Designing a minibinder against a SocA-like Panacea domain protein

The target is an antitoxin SocA-like Panacea domain-containing protein, or possibly one domain of it.

Its sequence is: MVQLLSCFEIADYFIWLANETGSFISHLKLQKLVYYAQAWHLALYNFPLFEEDFQAWVHGPVIPELYQKYQSFNWQPILKEVDFPQLPDNILAFLEEVAKEYFACDAYELEQMVHLEEPWQKARANLPADTPSEAIIQKEWMQEYYGSRAQEENQ

The starting design is a helical minibinder of 93 residues: MEEEIREILELARREDFDAARERLDAFYEKYRDELSKPERAGIFARYRDRYRRELAEAVAAGDEDAIEDARAKVRAAELLQDGIAYLDDVYGR

The site on the target is made largely of loops. It offers the rings of Phe24, Trp75 and Pro77, the polar side chains of Ser26, His59, Asn74 and Gln76, and an acidic stretch where Asp106 and Glu109 flank Tyr108. The binder meets these mainly with its second, third and fourth helices. All the complexes described here are computer models, and the binding outcomes drawn from them are predictions, not measurements. Each mutant carries one substitution and is compared with the working design, meaning the best one so far.

What happens when R21E reverses a charge in the binder's second helix? Computed binding goes up. Arg21 lies against the target's Asn74, Trp75 and Gln76 and hydrogen bonds to Gln76. Glu21 still touches Trp75 and bonds to both Gln76 and Asn74. A carboxylate can accept hydrogen bonds from both amides, which may explain the gain. R21E joins the working design.

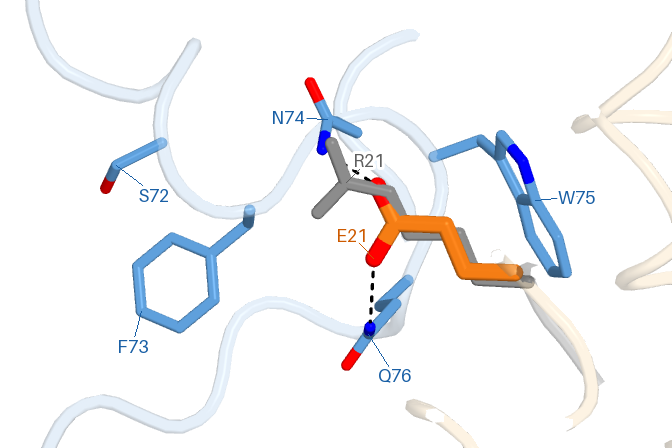
R21E is shown with the old side chain in gray, the new one in orange, and target residues, including Asn74, Trp75 and Gln76, in blue. Dashes in these pictures mark polar contacts in a single prediction; the text follows the consensus of the predictions, so the two can differ.

How about F17N, a small amide for an aromatic ring in the same helix? The predicted effect is strongly negative. Phe17 rests against the target's Phe24, Gln76 and Pro77. Asn17 keeps only the contact with Gln76, backbone hydrogen bond included, and the binder's Glu15 also loses touch with Phe24. The ring's nonpolar packing seems to be what matters.

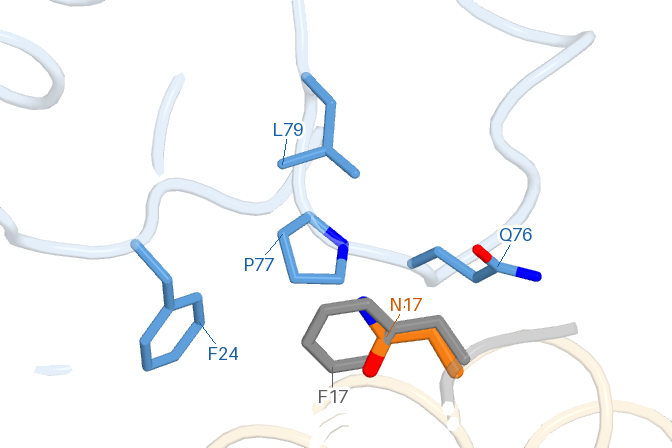
F17N is shown with the target's Phe24, Gln76, Pro77 and Leu79.

What does E15D do, shortening an acid in a binder loop by one carbon? The mutant is predicted to bind worse. Glu15 leans on the target's Phe24, which Asp15 hardly reaches. The binder's Phe17 picks up target Leu79, but that apparently cannot make up for the lost reach.

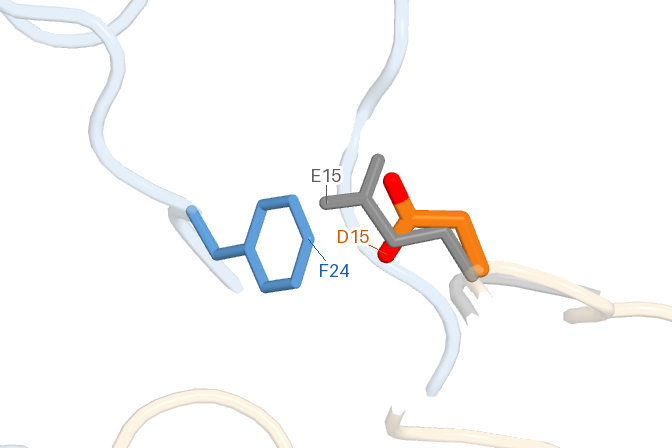
E15D is shown beside the target's Phe24.

And if D18E lengthens an acid in the second helix? Predicted binding is reduced. Asp18 hydrogen bonds to the target's Gln76, whereas Glu18 only grazes it. Elsewhere, binder Arg52 loses its salt bridge to target Asp106, and binder Ala85 parts from target His59. With the charge the same, the shorter side chain probably just positions its carboxylate better.

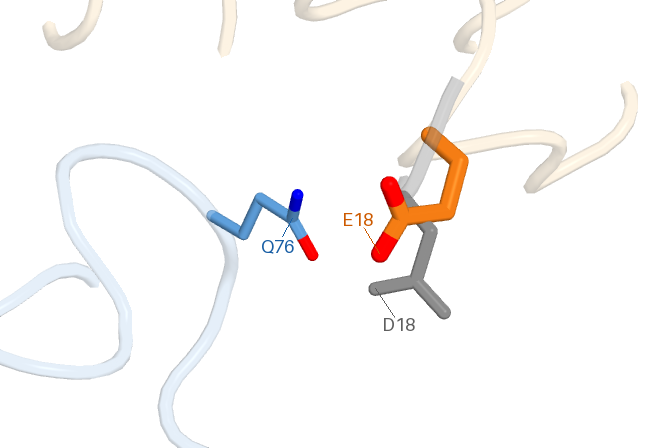
D18E is shown beside the target's Gln76.

What follows when E78N removes a negative charge from the fourth helix? Computed binding goes down. Glu78 sits against the target's Asp106, so one might expect a neutral residue to help by easing repulsion. Asn78 does keep the contact without the like charge, and the contacts leave the decline unexplained.

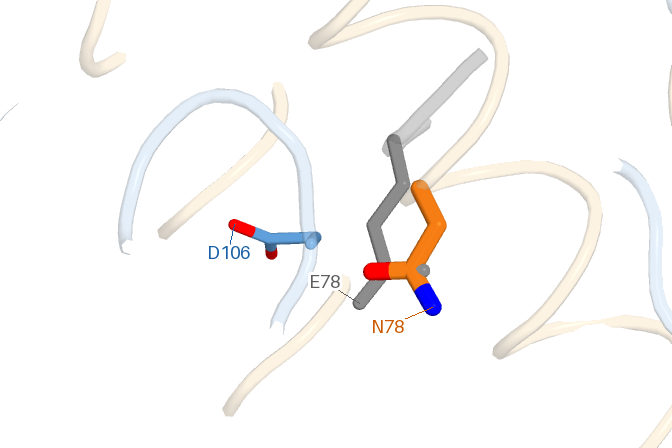
E78N is shown next to the target's Asp106.

How does Y86I fare, trading a ring for a branched side chain later in that helix? It is less likely to bind, by the model. Tyr86 lies against the target's Tyr67, Asn74 and Trp75. Ile86 keeps Trp75 but exchanges the others for His27 and Leu28, while binder Ala85 loses target His59. Hydrophobic character alone seems insufficient here.

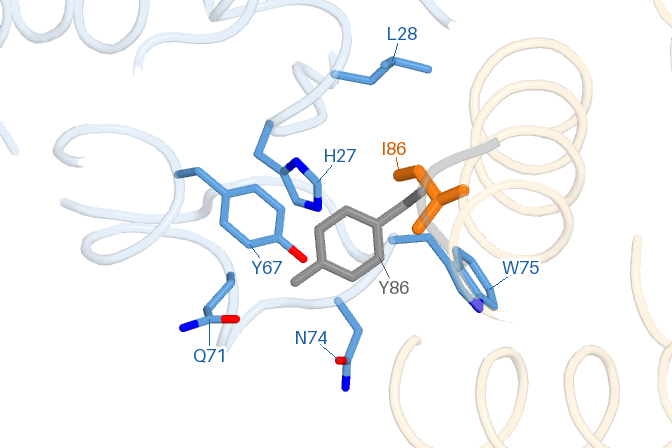
Y86I is shown among the target's His27, Leu28, Tyr67, Asn74 and Trp75.

What about an acid at the same position, Y86E? The predicted effect is again negative. Glu86 hydrogen bonds to the target's His27 and touches Leu28 and Trp75, but gives up Tyr67 and Asn74. The new bond evidently falls short of replacing the broad face of a ring.

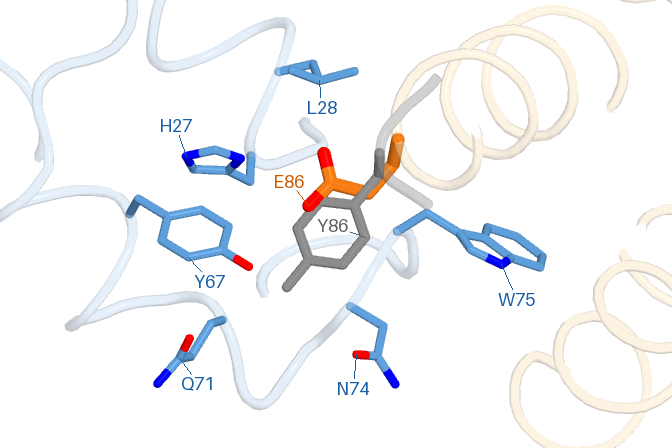
Y86E is shown among the target's His27, Leu28, Tyr67, Asn74 and Trp75.

What comes of R48F, an aromatic ring for a positive charge in the third helix? This mutant is predicted to bind worse. Arg48 forms a salt bridge with the target's Asp106, while Phe48 merely touches it. Binder Glu78 now pairs with target Lys29 and escapes its like-charge encounter with Asp106, yet that does not compensate. A nonpolar ring is probably a poor partner for this carboxylate.

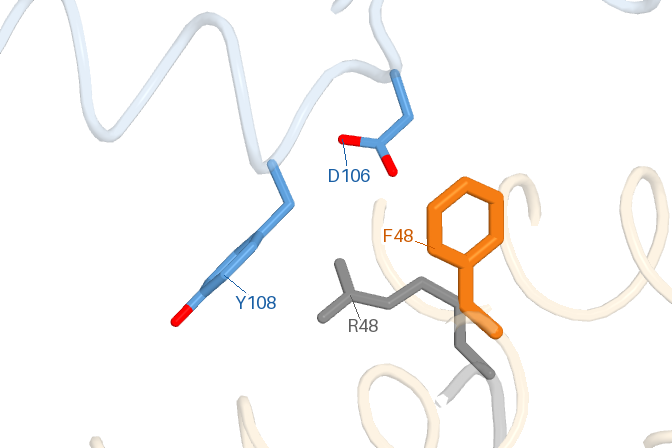
R48F is shown with the target's Asp106 and Tyr108.

Back in the fourth helix, what if Y86F removes only the hydroxyl? Predicted binding is essentially unchanged. Phe86 retains the target's Asn74 and Trp75 and meets Leu28 in place of Tyr67. Set beside the isoleucine and glutamate results, this suggests that the ring matters more than the hydroxyl or the Tyr67 contact. The working design keeps Tyr86.

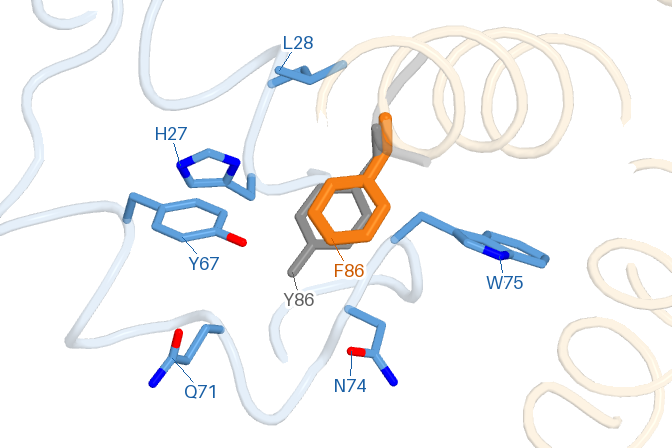
Y86F is shown among the target's Leu28, Tyr67, Asn74 and Trp75.

What is the effect of A45L, a larger nonpolar side chain in the third helix? Predicted binding is improved. Ala45 has no consistent contact with the target, but Leu45 reaches its Tyr108, plausibly covering part of the aromatic ring. Binder Phe17 also gains target Leu79, though that happens in several poorer mutants too. A45L is carried forward.

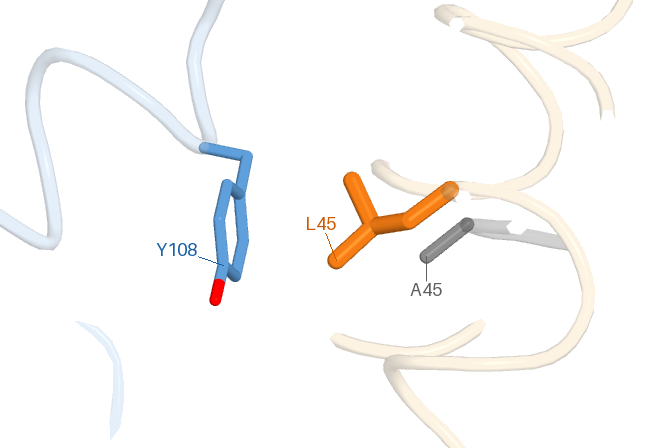
A45L is shown beside the target's Tyr108.

Returning to the binder's loop, how does E15Q do, with the length kept and the charge removed? Computed binding holds about level. Gln15 rests on the target's Phe24 just as Glu15 does. Given the decline with aspartate, reach appears to count for more than charge at this position. Glu15 stays.

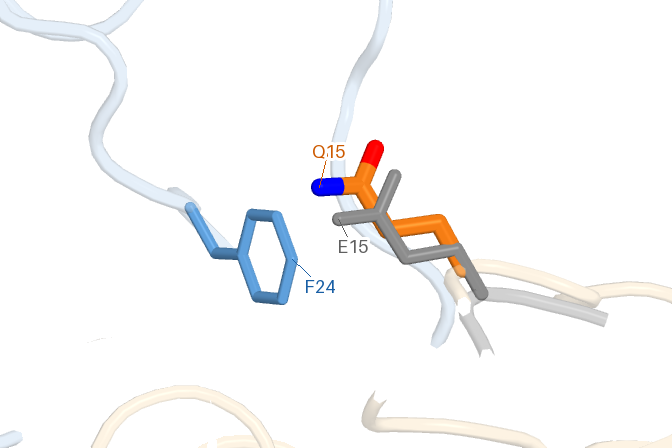
E15Q is shown beside the target's Phe24.

What happens when D89A trims an acid to a methyl group late in the fourth helix? Computed binding goes down. Asp89 touches the target's Trp57 and His59 and hydrogen bonds to the His59 backbone, whereas Ala89 only brushes His59. The neighboring binder residue Asp88 loses its own hydrogen bond to His59, and binder Tyr86 trades contact with target Tyr67 for a bond to Asn74. The loss of polar anchoring at His59 is the likeliest cause.

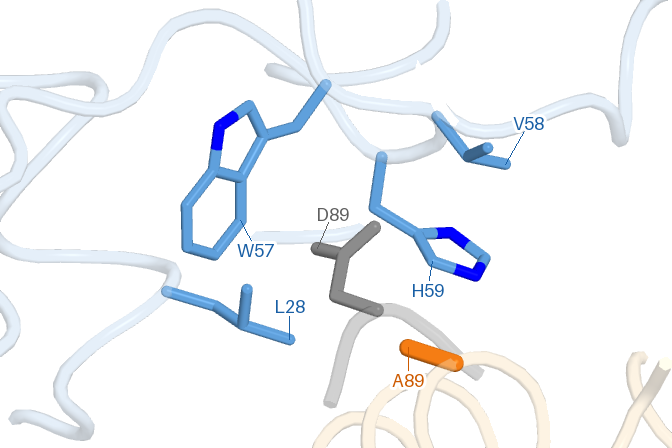
D89A is shown with the target's Leu28, Trp57, Val58 and His59.

And L79F, a bigger hydrophobic residue within that helix? The mutant is far less likely to bind, by the model. Leu79 nestles among the target's Phe24, Trp75, Gln76 and Pro77. Phe79 keeps the last three but loses Phe24. That is a modest change in contacts for so large a drop, so the rigid ring may also fit the space poorly.

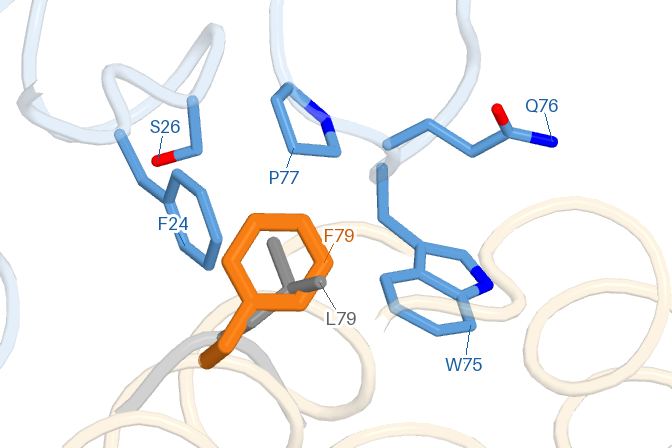
L79F is shown among the target's Phe24, Trp75, Gln76 and Pro77.

What does K37Q bring, swapping a positive charge for an amide in the third helix? The predicted effect is positive. Lys37 touches the target's Asp130 without forming a salt bridge. Gln37 keeps that contact and adds His59, so a neutral amide may sit more comfortably between these two target loops. K37Q enters the working design.

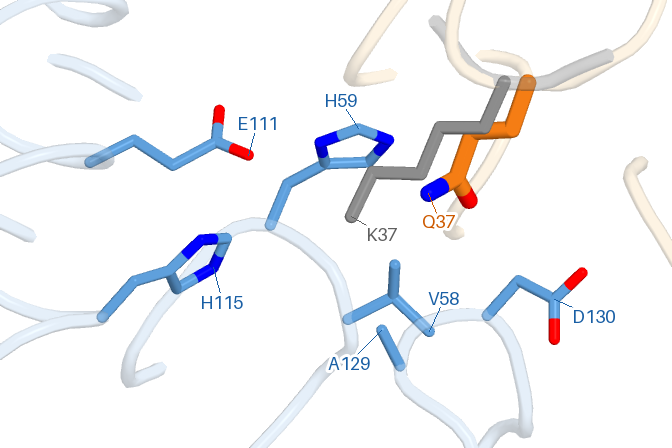
K37Q is shown with target residues including His59 and Asp130.

How about R71L, a nonpolar residue for a charged one in the fourth helix? The predicted effect is about neutral. Neither Arg71 nor Leu71 makes lasting contact with the target, which probably accounts for the indifference. The substitution is not kept.

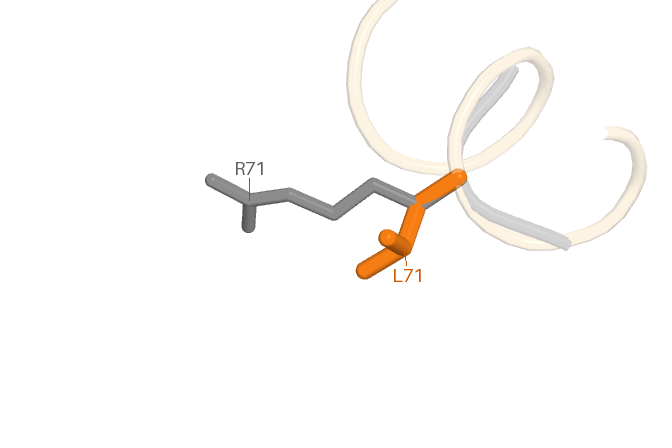
R71L is shown with no target residue near enough to draw.

What if L45A now restores the original alanine in the third helix? Predicted binding is greatly reduced. The contact between Leu45 and the target's Tyr108 disappears with nothing to replace it, supporting the idea that this packing is valuable. The contacts do not explain why the drop is more pronounced than the earlier gain. Leu45 stays.

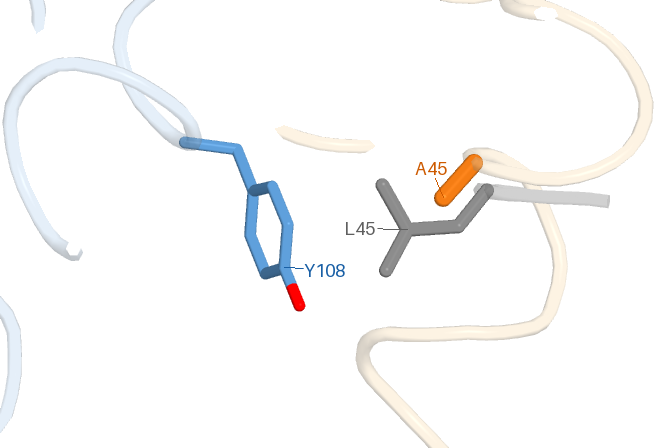
L45A is shown beside the target's Tyr108.

What results from V90F, a large ring near the end of the fourth helix? The mutant is predicted to bind about equally well. Val90 only skims the target's Tyr67, and Phe90 does no more, so the added bulk seems to find nothing to engage. Val90 is retained.

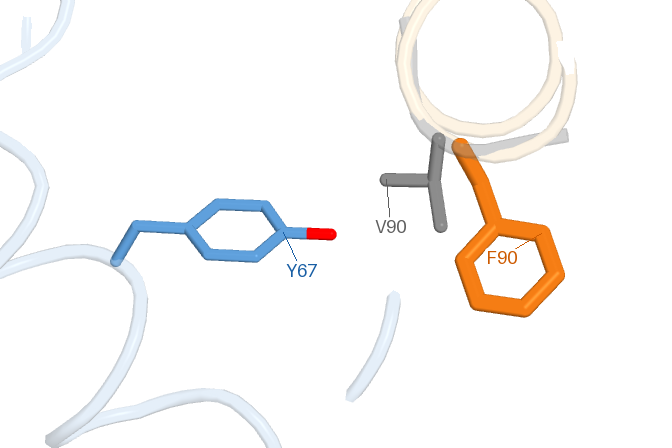
V90F is shown near the target's Tyr67.

The best design overall therefore carries R21E, K37Q and A45L. It is predicted to bind far better than the starting design, and its interface is modeled with confidence.

Its sequence is: MEEEIREILELARREDFDAAEERLDAFYEKYRDELSQPERAGIFLRYRDRYRRELAEAVAAGDEDAIEDARAKVRAAELLQDGIAYLDDVYGR

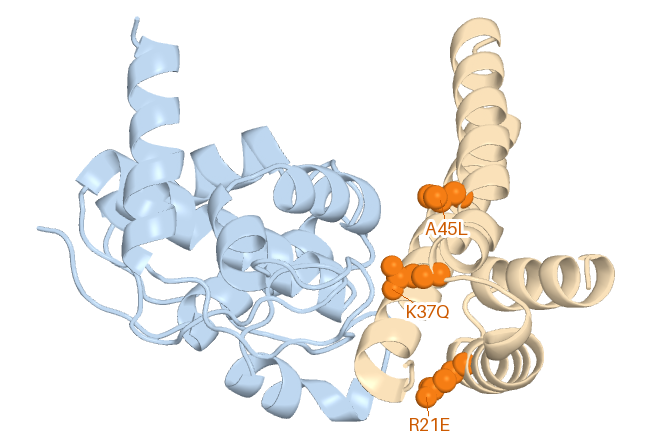
The whole final complex is shown with the target in pale blue, the binder in pale orange, and the side chains changed by R21E, K37Q and A45L as orange spheres.

So what does this target want from a binder? The predictions favor well-fitted nonpolar side chains at three binder positions above all: Phe17 and Leu79 against the target surface around Phe24 and Pro77, and Leu45 against the target's Tyr108. They also favor an aromatic ring, tyrosine or phenylalanine, at binder position 86, and a side chain at position 15 long enough to reach target Phe24.

Around that packing, the predictions favor precisely placed polar groups. The binder's Asp18 and Glu21 bond to target Gln76, with Glu21 also reaching Asn74; its Arg48 pairs with target Asp106; and its Gln37 and Asp89 meet target His59. Binder Glu78 is preferred to asparagine despite the like charge nearby. By the model, the changes to avoid are small side chains at positions 17 and 45, phenylalanine at 48 or 79, loss of the ring at 86 or the acid at 89, and an acid that is shorter at 15 or longer at 18.